A glycine, the one residue with no side chain, sits amid the long lysines and arginines of a helix in the target, a DNA polymerase beta domain protein region from Methanomicrobiaceae. The binder is a nanobody (VHH) modelled against this helix and the neighbouring loops. Everything said here about binding derives from computed structures and outcomes, with nothing measured.

Target sequence: MYQMCRINIEESEGSFESLKLEIKRLAGKIRLRWNVERIILYGSVARGDYNEASDVDLLVVADFKERFHKRPGEIMEMTELPVEAICYTKEEFGEMLKRQNSFVCTILDEGILI

Starting design: DVQLVESGGGLVQAGGSLRLSCAASGFNSNDYEMYWGRQAPGKGREWVSEIRAGNDYTAYASSVKGRFTISRDNAKNTLYLQMNNLKPEDTALYYCAKLDEEGSAVDVSWGQGTQVTVSS

Backbone model:
Amino acid sequence: MYQMCRINIEESEGSFESLKLEIKRLAGKIRLRWNVERIILYGSVARGDYNEASDVDLLVVADFKERFHKRPGEIMEMTELPVEAICYTKEEFGEMLKRQNSFVCTILDEGILI
Amino acid sequence: DVQLVESGGGLVQAGGSLRLSCAASGFNSNDYEMYWGRQAPGKGREWVSEIRAGNDYTAYASSVKGRFTISRDNAKNTLYLQMNNLKPEDTALYYCAKLDEEGSAVDVSWGQGTQVTVSS
């Protein structure tokens, strides 16, 4: 049973450093689990305009063998953070790029490679 | 030159114990998050355990909690995994890993691994 977690904003400088550390730890665990092509942090956390209700938005491109809708659950188990992960294989991500999908293009424009 | 060398694997009967070692060189392991992972034949990689830099925080996968213990000997720059009450499903190549950080990005450095085989 997953717990609902919220980003702590009470001590903005200290809580931001703690948030960055936890995101890096999560990225490490993801790289331990799969052969990762890229992980991109995007959305309000990447822009620096997040609040207590914000998700930690990740795009993960890796050699997933799981069905698309099953992939985020495993990542959510690796962390206490309120993660919202979108998980593509290399082939799926390549198709999104080829079609110039607006969602993917926005992530590439504003996201941070981690 | 960063190098991670695992040892201590072998063949063991179910219910037995082994202690794995990971000798680190080229860096001070106490400054980094260090991990044990494993990969069974034909299976994906699995996170097993972690130990955090500087504060000895440890965590375990649910499949090994209560049976495995991660530790670090700073004088020897060596990471350990004590494995008790081994089961056939623990059969895997075990490797240690180091979390590297460079700016906003992370990377993982791996050892070559040591084979653990648990017979029924």

Residues are numbered sequentially along each chain, without an antibody numbering scheme. At the start, the binder's CDR3 covers target K24, A27, R31 and that glycine, G28, and reaches L113 and I114. CDR1 and CDR2 face target R25, K29 and L32, while framework residues R45, W47 and W110 meet the end of the helix and the loop beyond. Each mutant is built from, and compared with, the working design, the best variant so far.

The mutation S104M replaces a CDR3 serine that hydrogen-bonds to the backbone of target L113. It is predicted to boost binding and enters the working design. Methionine gives up the hydrogen bond and lies against target K20, I112 and I114, while binder A105 loses contact with I114. The longer side chain plausibly helps by covering nonpolar surface beyond the reach of serine.

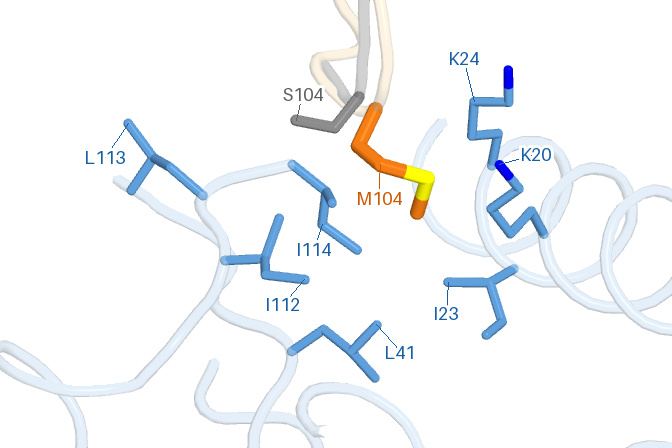
S104M is shown with the old side chain in gray, the new one in orange and target residues, including K20, I112, L113 and I114, in blue. Dashes in these pictures mark polar contacts in a single prediction; the text follows the consensus of the predictions, so the two can differ.

In CDR2, R52G removes an arginine that forms a salt bridge with target E22 but also presses against the like-charged R25. Predicted affinity increases, and the mutation is kept. Glycine hardly reaches R25, but binder E33 now touches target L21, and binder Y35 gains contact with G28 and a hydrogen bond to the R25 backbone. Relief from repulsion and crowding probably outweighs the lost salt bridge.

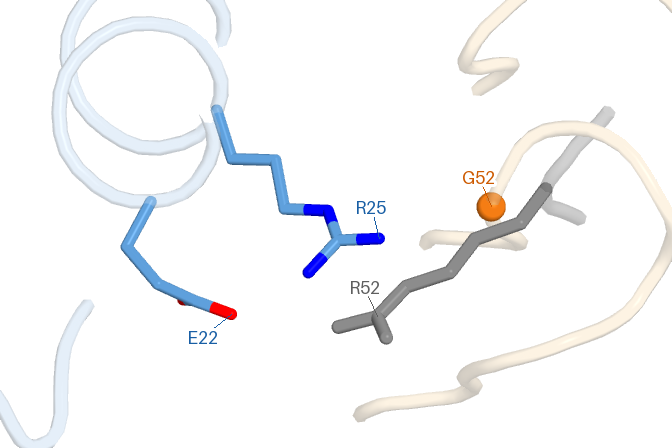
R52G is shown beside target E22 and R25.

D56Y puts an aromatic ring in place of a CDR2 aspartate that pairs with target R25. Predicted affinity is essentially unchanged, so the working design retains D56. The tyrosine finds no consistent partner on the target, which suggests that this salt bridge contributes little on balance.

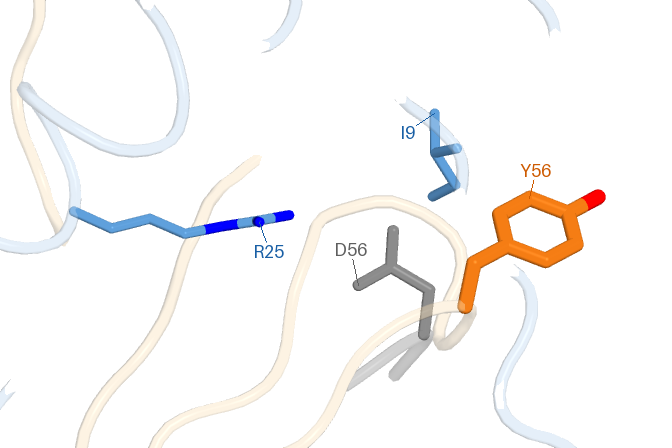
D56Y is shown with target I9 and R25.

The CDR3 mutation L99W enlarges a leucine that rests against target K24. Predicted affinity decreases sharply, and the leucine stays. The mutant cannot be placed reliably on the target, so its contacts are unknown. One possibility is that the indole ring is too large for the space beside the helix.

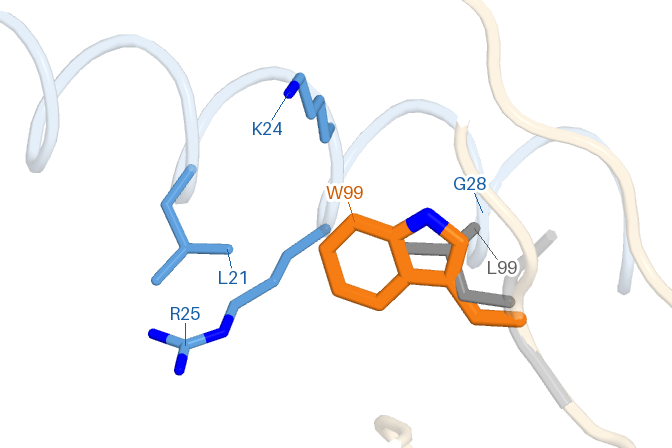
L99W is shown with target L21, K24, R25 and G28.

Binder E101, also in CDR3, lies along target K24 and forms a salt bridge with it. Changing it to tyrosine, E101Y, is predicted to diminish binding greatly, and the mutant is set aside. The tyrosine touches K24 and R25 and makes a backbone hydrogen bond to K24, but the charge pair is gone. Binder L99 and A105 gain contacts, whereas E33 loses target L21 and Y35 loses G28 and the R25 backbone. The added packing apparently cannot make up for these losses.

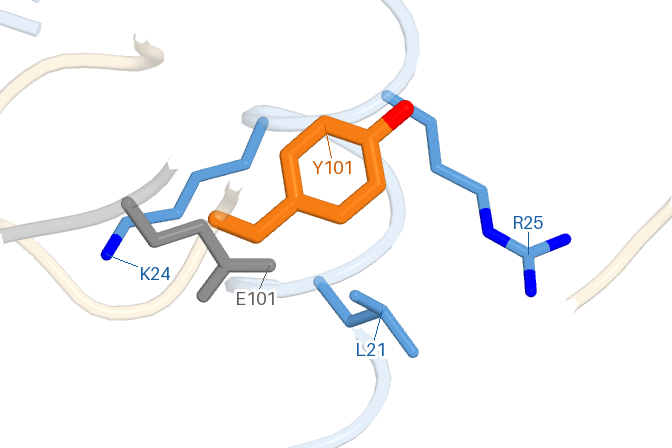
E101Y appears alongside target L21, K24 and R25.

E50W exchanges a CDR2 glutamate that both contacts target K29 and pairs with its charge. The result is a large decrease in predicted affinity, and E50 is retained. Tryptophan still touches K29 but cannot form the salt bridge, and binder L99 and V108 lose contact with target K24 and G28, respectively. Both the missing charge and the extra bulk may contribute.

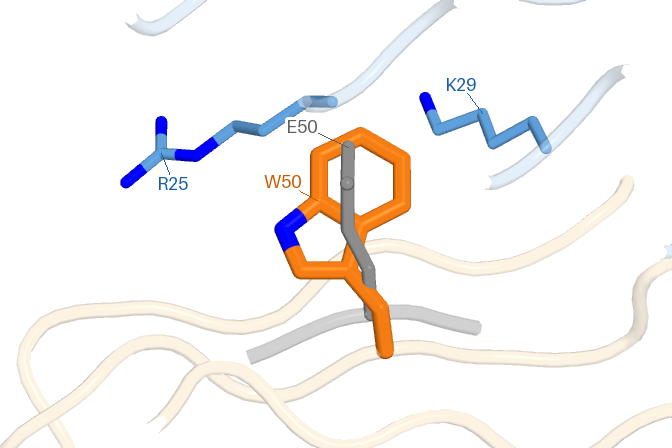
E50W is shown with target R25 and K29.

In CDR1, E33T shortens a glutamate that touches target L21 and R25 and forms a salt bridge with the latter. This mutation is predicted to boost binding and joins S104M and R52G in the working design. Threonine stays against R25 and hydrogen-bonds to it, and binder L99 now touches the same arginine. A compact polar residue may let R25 settle more closely against the binder, even at the cost of a charge pair.

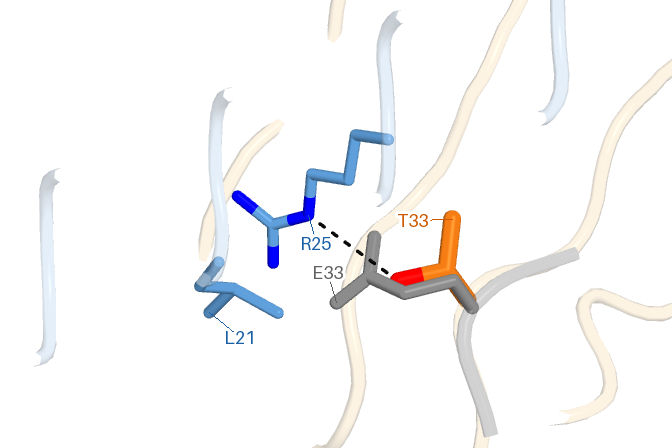
E33T is shown next to target L21 and R25.

V106T introduces a hydroxyl at a CDR3 valine that contacts target K24, A27 and I114 and makes a backbone hydrogen bond to R31. Predicted affinity holds steady, and valine remains. The similarly shaped threonine adds a side-chain hydrogen bond to R31 and loses the I114 contact, changes that may roughly cancel.

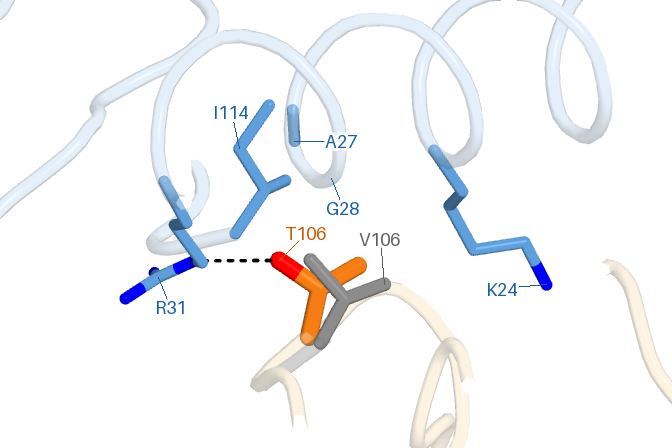
V106T is shown among target K24, A27, G28, R31 and I114.

L99E places an acid at the binder leucine that now lies against target R25. Binding is predicted to diminish greatly, and the mutation is dropped. No dependable arrangement of the complex emerges. Despite the positive charges nearby, a carboxylate may be costly here if it must shed water without reaching a partner.

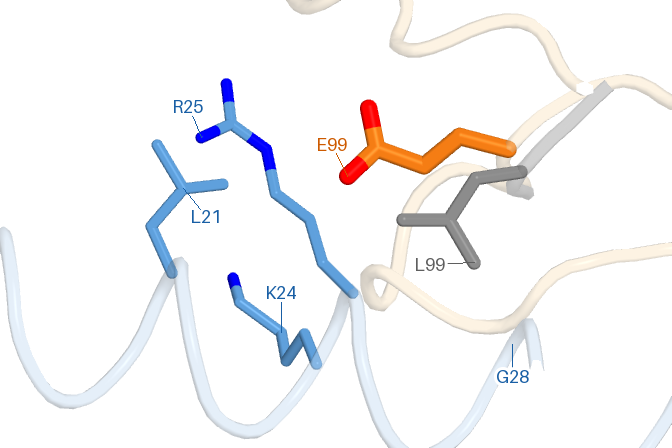
The L99E mutant is laid onto the earlier design's pose, with target L21, K24, R25 and G28.

L99W is also made in the design carrying T33, where the leucine's partner is target R25. Predicted affinity again falls steeply, leaving the working design as it is. The position of the binder is once more uncertain, so the smaller residue at binder position 33 does not appear to make room for tryptophan.

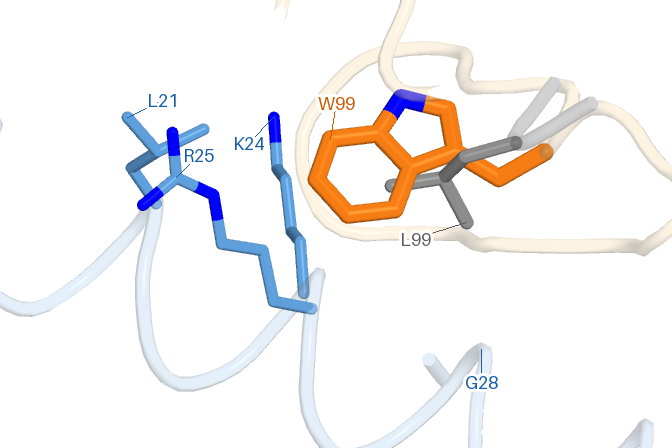
L99W is drawn beside target L21, K24, R25 and G28.

Y35E replaces the CDR1 tyrosine that covers target G28, K29 and L32 and hydrogen-bonds to the R25 backbone. A large loss of predicted affinity follows, and the tyrosine is kept. There is no reliable model of the mutant's contacts. Because G28 has no side chain, it leaves a shallow patch that probably suits a flat ring much better than a charged group.

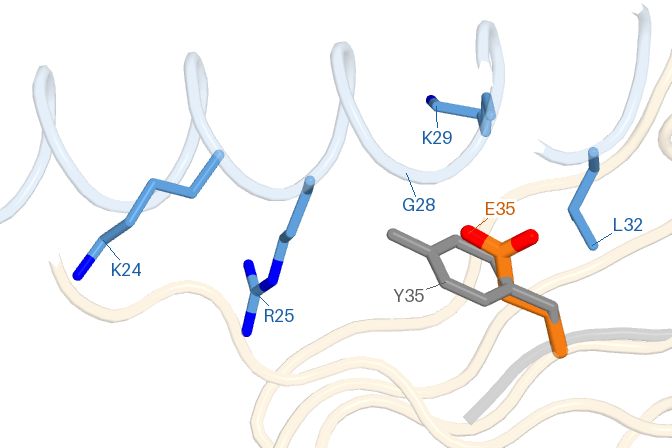
The Y35E mutant is laid onto the earlier design's pose, with target K24, R25, G28, K29 and L32.

In CDR3, A105V enlarges an alanine that only grazes target L113 and I114. Predicted binding is much the same, and the mutation is not adopted. Valine does make fuller contact with I114, but this addition at the edge of the site seems to be worth little.

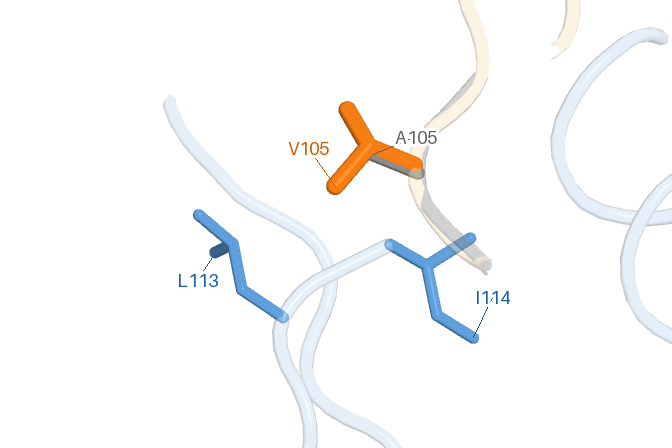
A105V is shown with target L113 and I114.

M104D substitutes a short acid for the binder methionine, which now spans target K20, K24, I112 and I114. There is no appreciable change in predicted affinity, and methionine stays. Aspartate retains only the I112 contact, while binder A105 regains I114. Extensive nonpolar contact therefore seems optional here, perhaps because a negative charge near the target lysines compensates, although no salt bridge is seen.

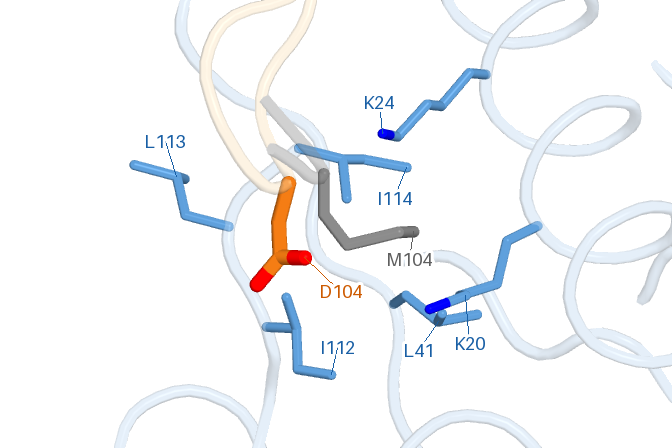
M104D is shown with target residues including K20, K24, I112 and I114.

D107E lengthens a CDR3 acid that has only marginal contact with target R31. The mutant is level with the working design in predicted affinity and is not carried forward. Glutamate engages R31 no more than aspartate does, consistent with a peripheral position.

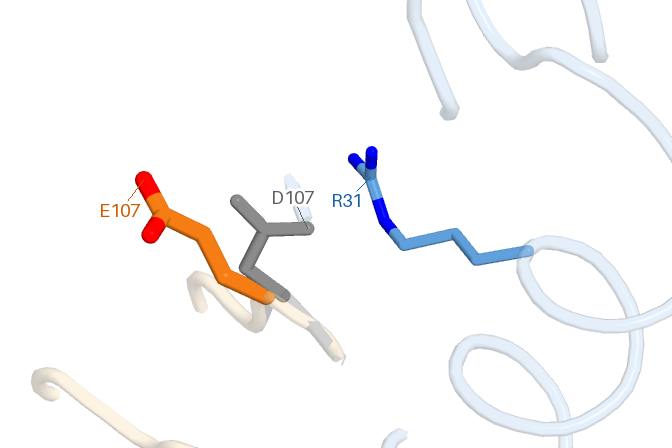
D107E appears next to target R31.

Y35N puts a small neutral amide in place of the binder ring that lies over target G28, K29 and L32 and bonds to the R25 backbone. Predicted affinity decreases, so Y35 remains. Asparagine reaches only L32, and elsewhere binder T33 loses its packing against target R25 and W47 its contact with M78. The side chain is probably too short to span the patch.

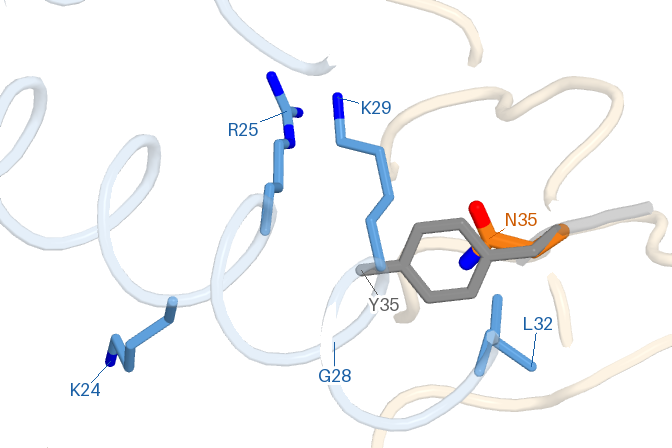
Y35N is shown with target K24, R25, G28, K29 and L32.

M104R brings a positive charge to the CDR3 position that contacts target K20, K24, I112 and I114. It is predicted to diminish binding and is discarded. Arginine loses those contacts and merely brushes L113, although binder A105 recovers I114. Since aspartate also sheds contacts yet is tolerated, repulsion from the target lysines is a likely cause.

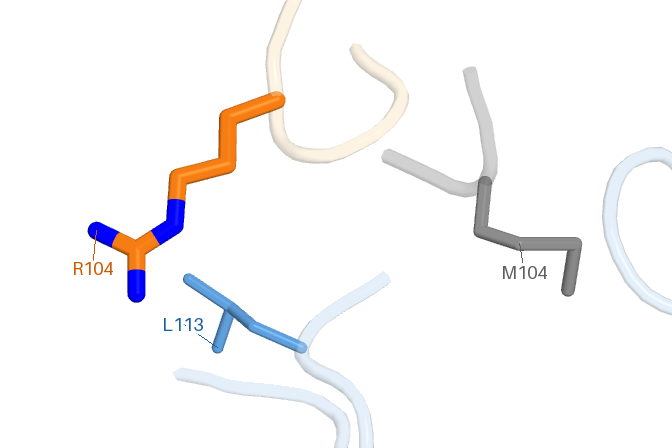
M104R is shown near target L113, with the old binder laid onto the new pose.

With Y35W, a larger aromatic replaces the binder tyrosine and its hydrogen bond to the target R25 backbone, beside G28, K29 and L32. Predicted affinity drops sharply, and the working design is unchanged. Tryptophan still covers G28, K29 and L32 but makes no such bond. Binder T33 loses R25 altogether and R45 loses its bond to the target R31 backbone, although E50 gains a salt bridge with R25. The larger ring appears to unsettle its neighbours, so aromatic character alone is probably insufficient.

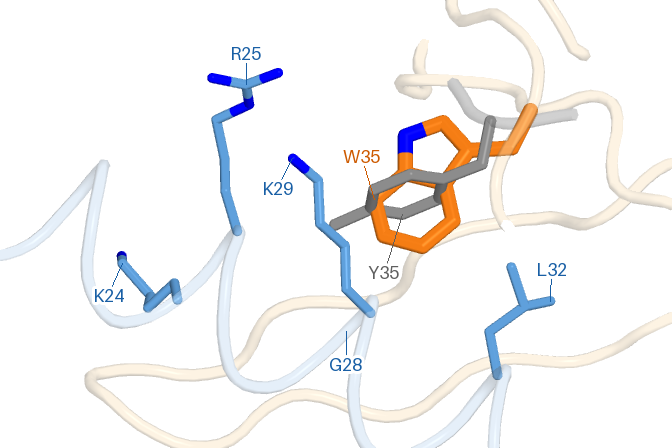
Y35W is drawn with target K24, R25, G28, K29 and L32.

L99N swaps the CDR3 leucine resting on target R25 for a polar residue of similar size. This mutation is predicted to diminish binding greatly and is not retained. Asparagine hydrogen-bonds to the target K24 backbone but no longer lies against R25, and binder W47 loses target M78. Taken with the glutamate and tryptophan mutants, this suggests that the position needs both nonpolar character and moderate size.

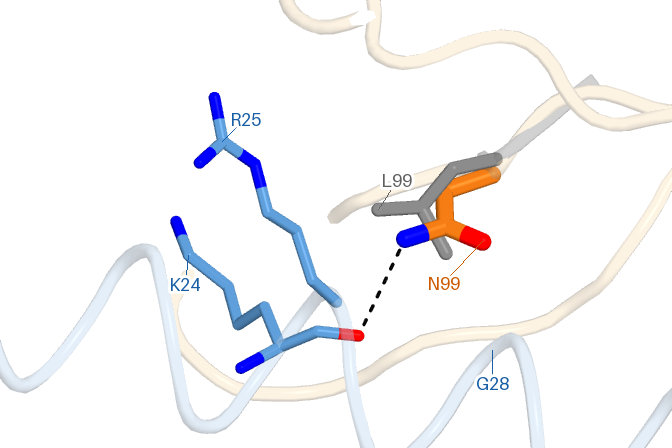
L99N is shown with target K24, R25 and G28.

The best design of the series carries E33T, R52G and S104M. Its predicted binding is far better than that of the start, and its interface is modelled with confidence.

Final design: DVQLVESGGGLVQAGGSLRLSCAASGFNSNDYTMYWGRQAPGKGREWVSEIGAGNDYTAYASSVKGRFTISRDNAKNTLYLQMNNLKPEDTALYYCAKLDEEGMAVDVSWGQGTQVTVSS

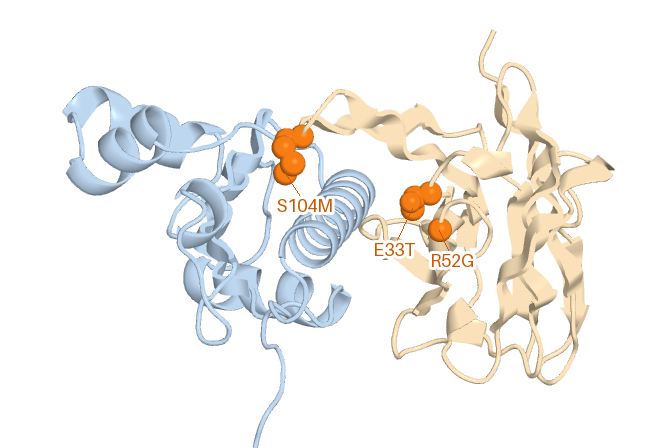
The whole final complex is shown with the target in pale blue, the binder in pale orange and the side chains that differ from the start as orange spheres.

Against this target, the predictions favor a binder that fits closely around a positively charged helix and pairs with selected charges. Glutamates at binder positions 50 and 101 meet target K29 and K24, and the aromatic replacement tested at each is very costly. Tyrosine is preferred at position 35, where it covers target G28 and bonds to the helix backbone, over glutamate, asparagine or tryptophan. Position 99 favors leucine over those same three residues. Around target R25, room seems to matter more than added charge pairs: a small hydrogen-bonding threonine suits binder position 33, and glycine is preferred to arginine at 52.

At the rim, binder position 104 accepts methionine or aspartate, and positions 56, 105, 106 and 107 tolerate the mutations tested. Framework R45 bonds to the target backbone at R31, L32 and W34, while W47 and W110 cover target K29, M78 and L32, though no mutant tests their importance. The predictions argue against arginine at binder positions 52 and 104, against trading the lysine-facing glutamates for bulky rings, and against bulk or polarity at position 99.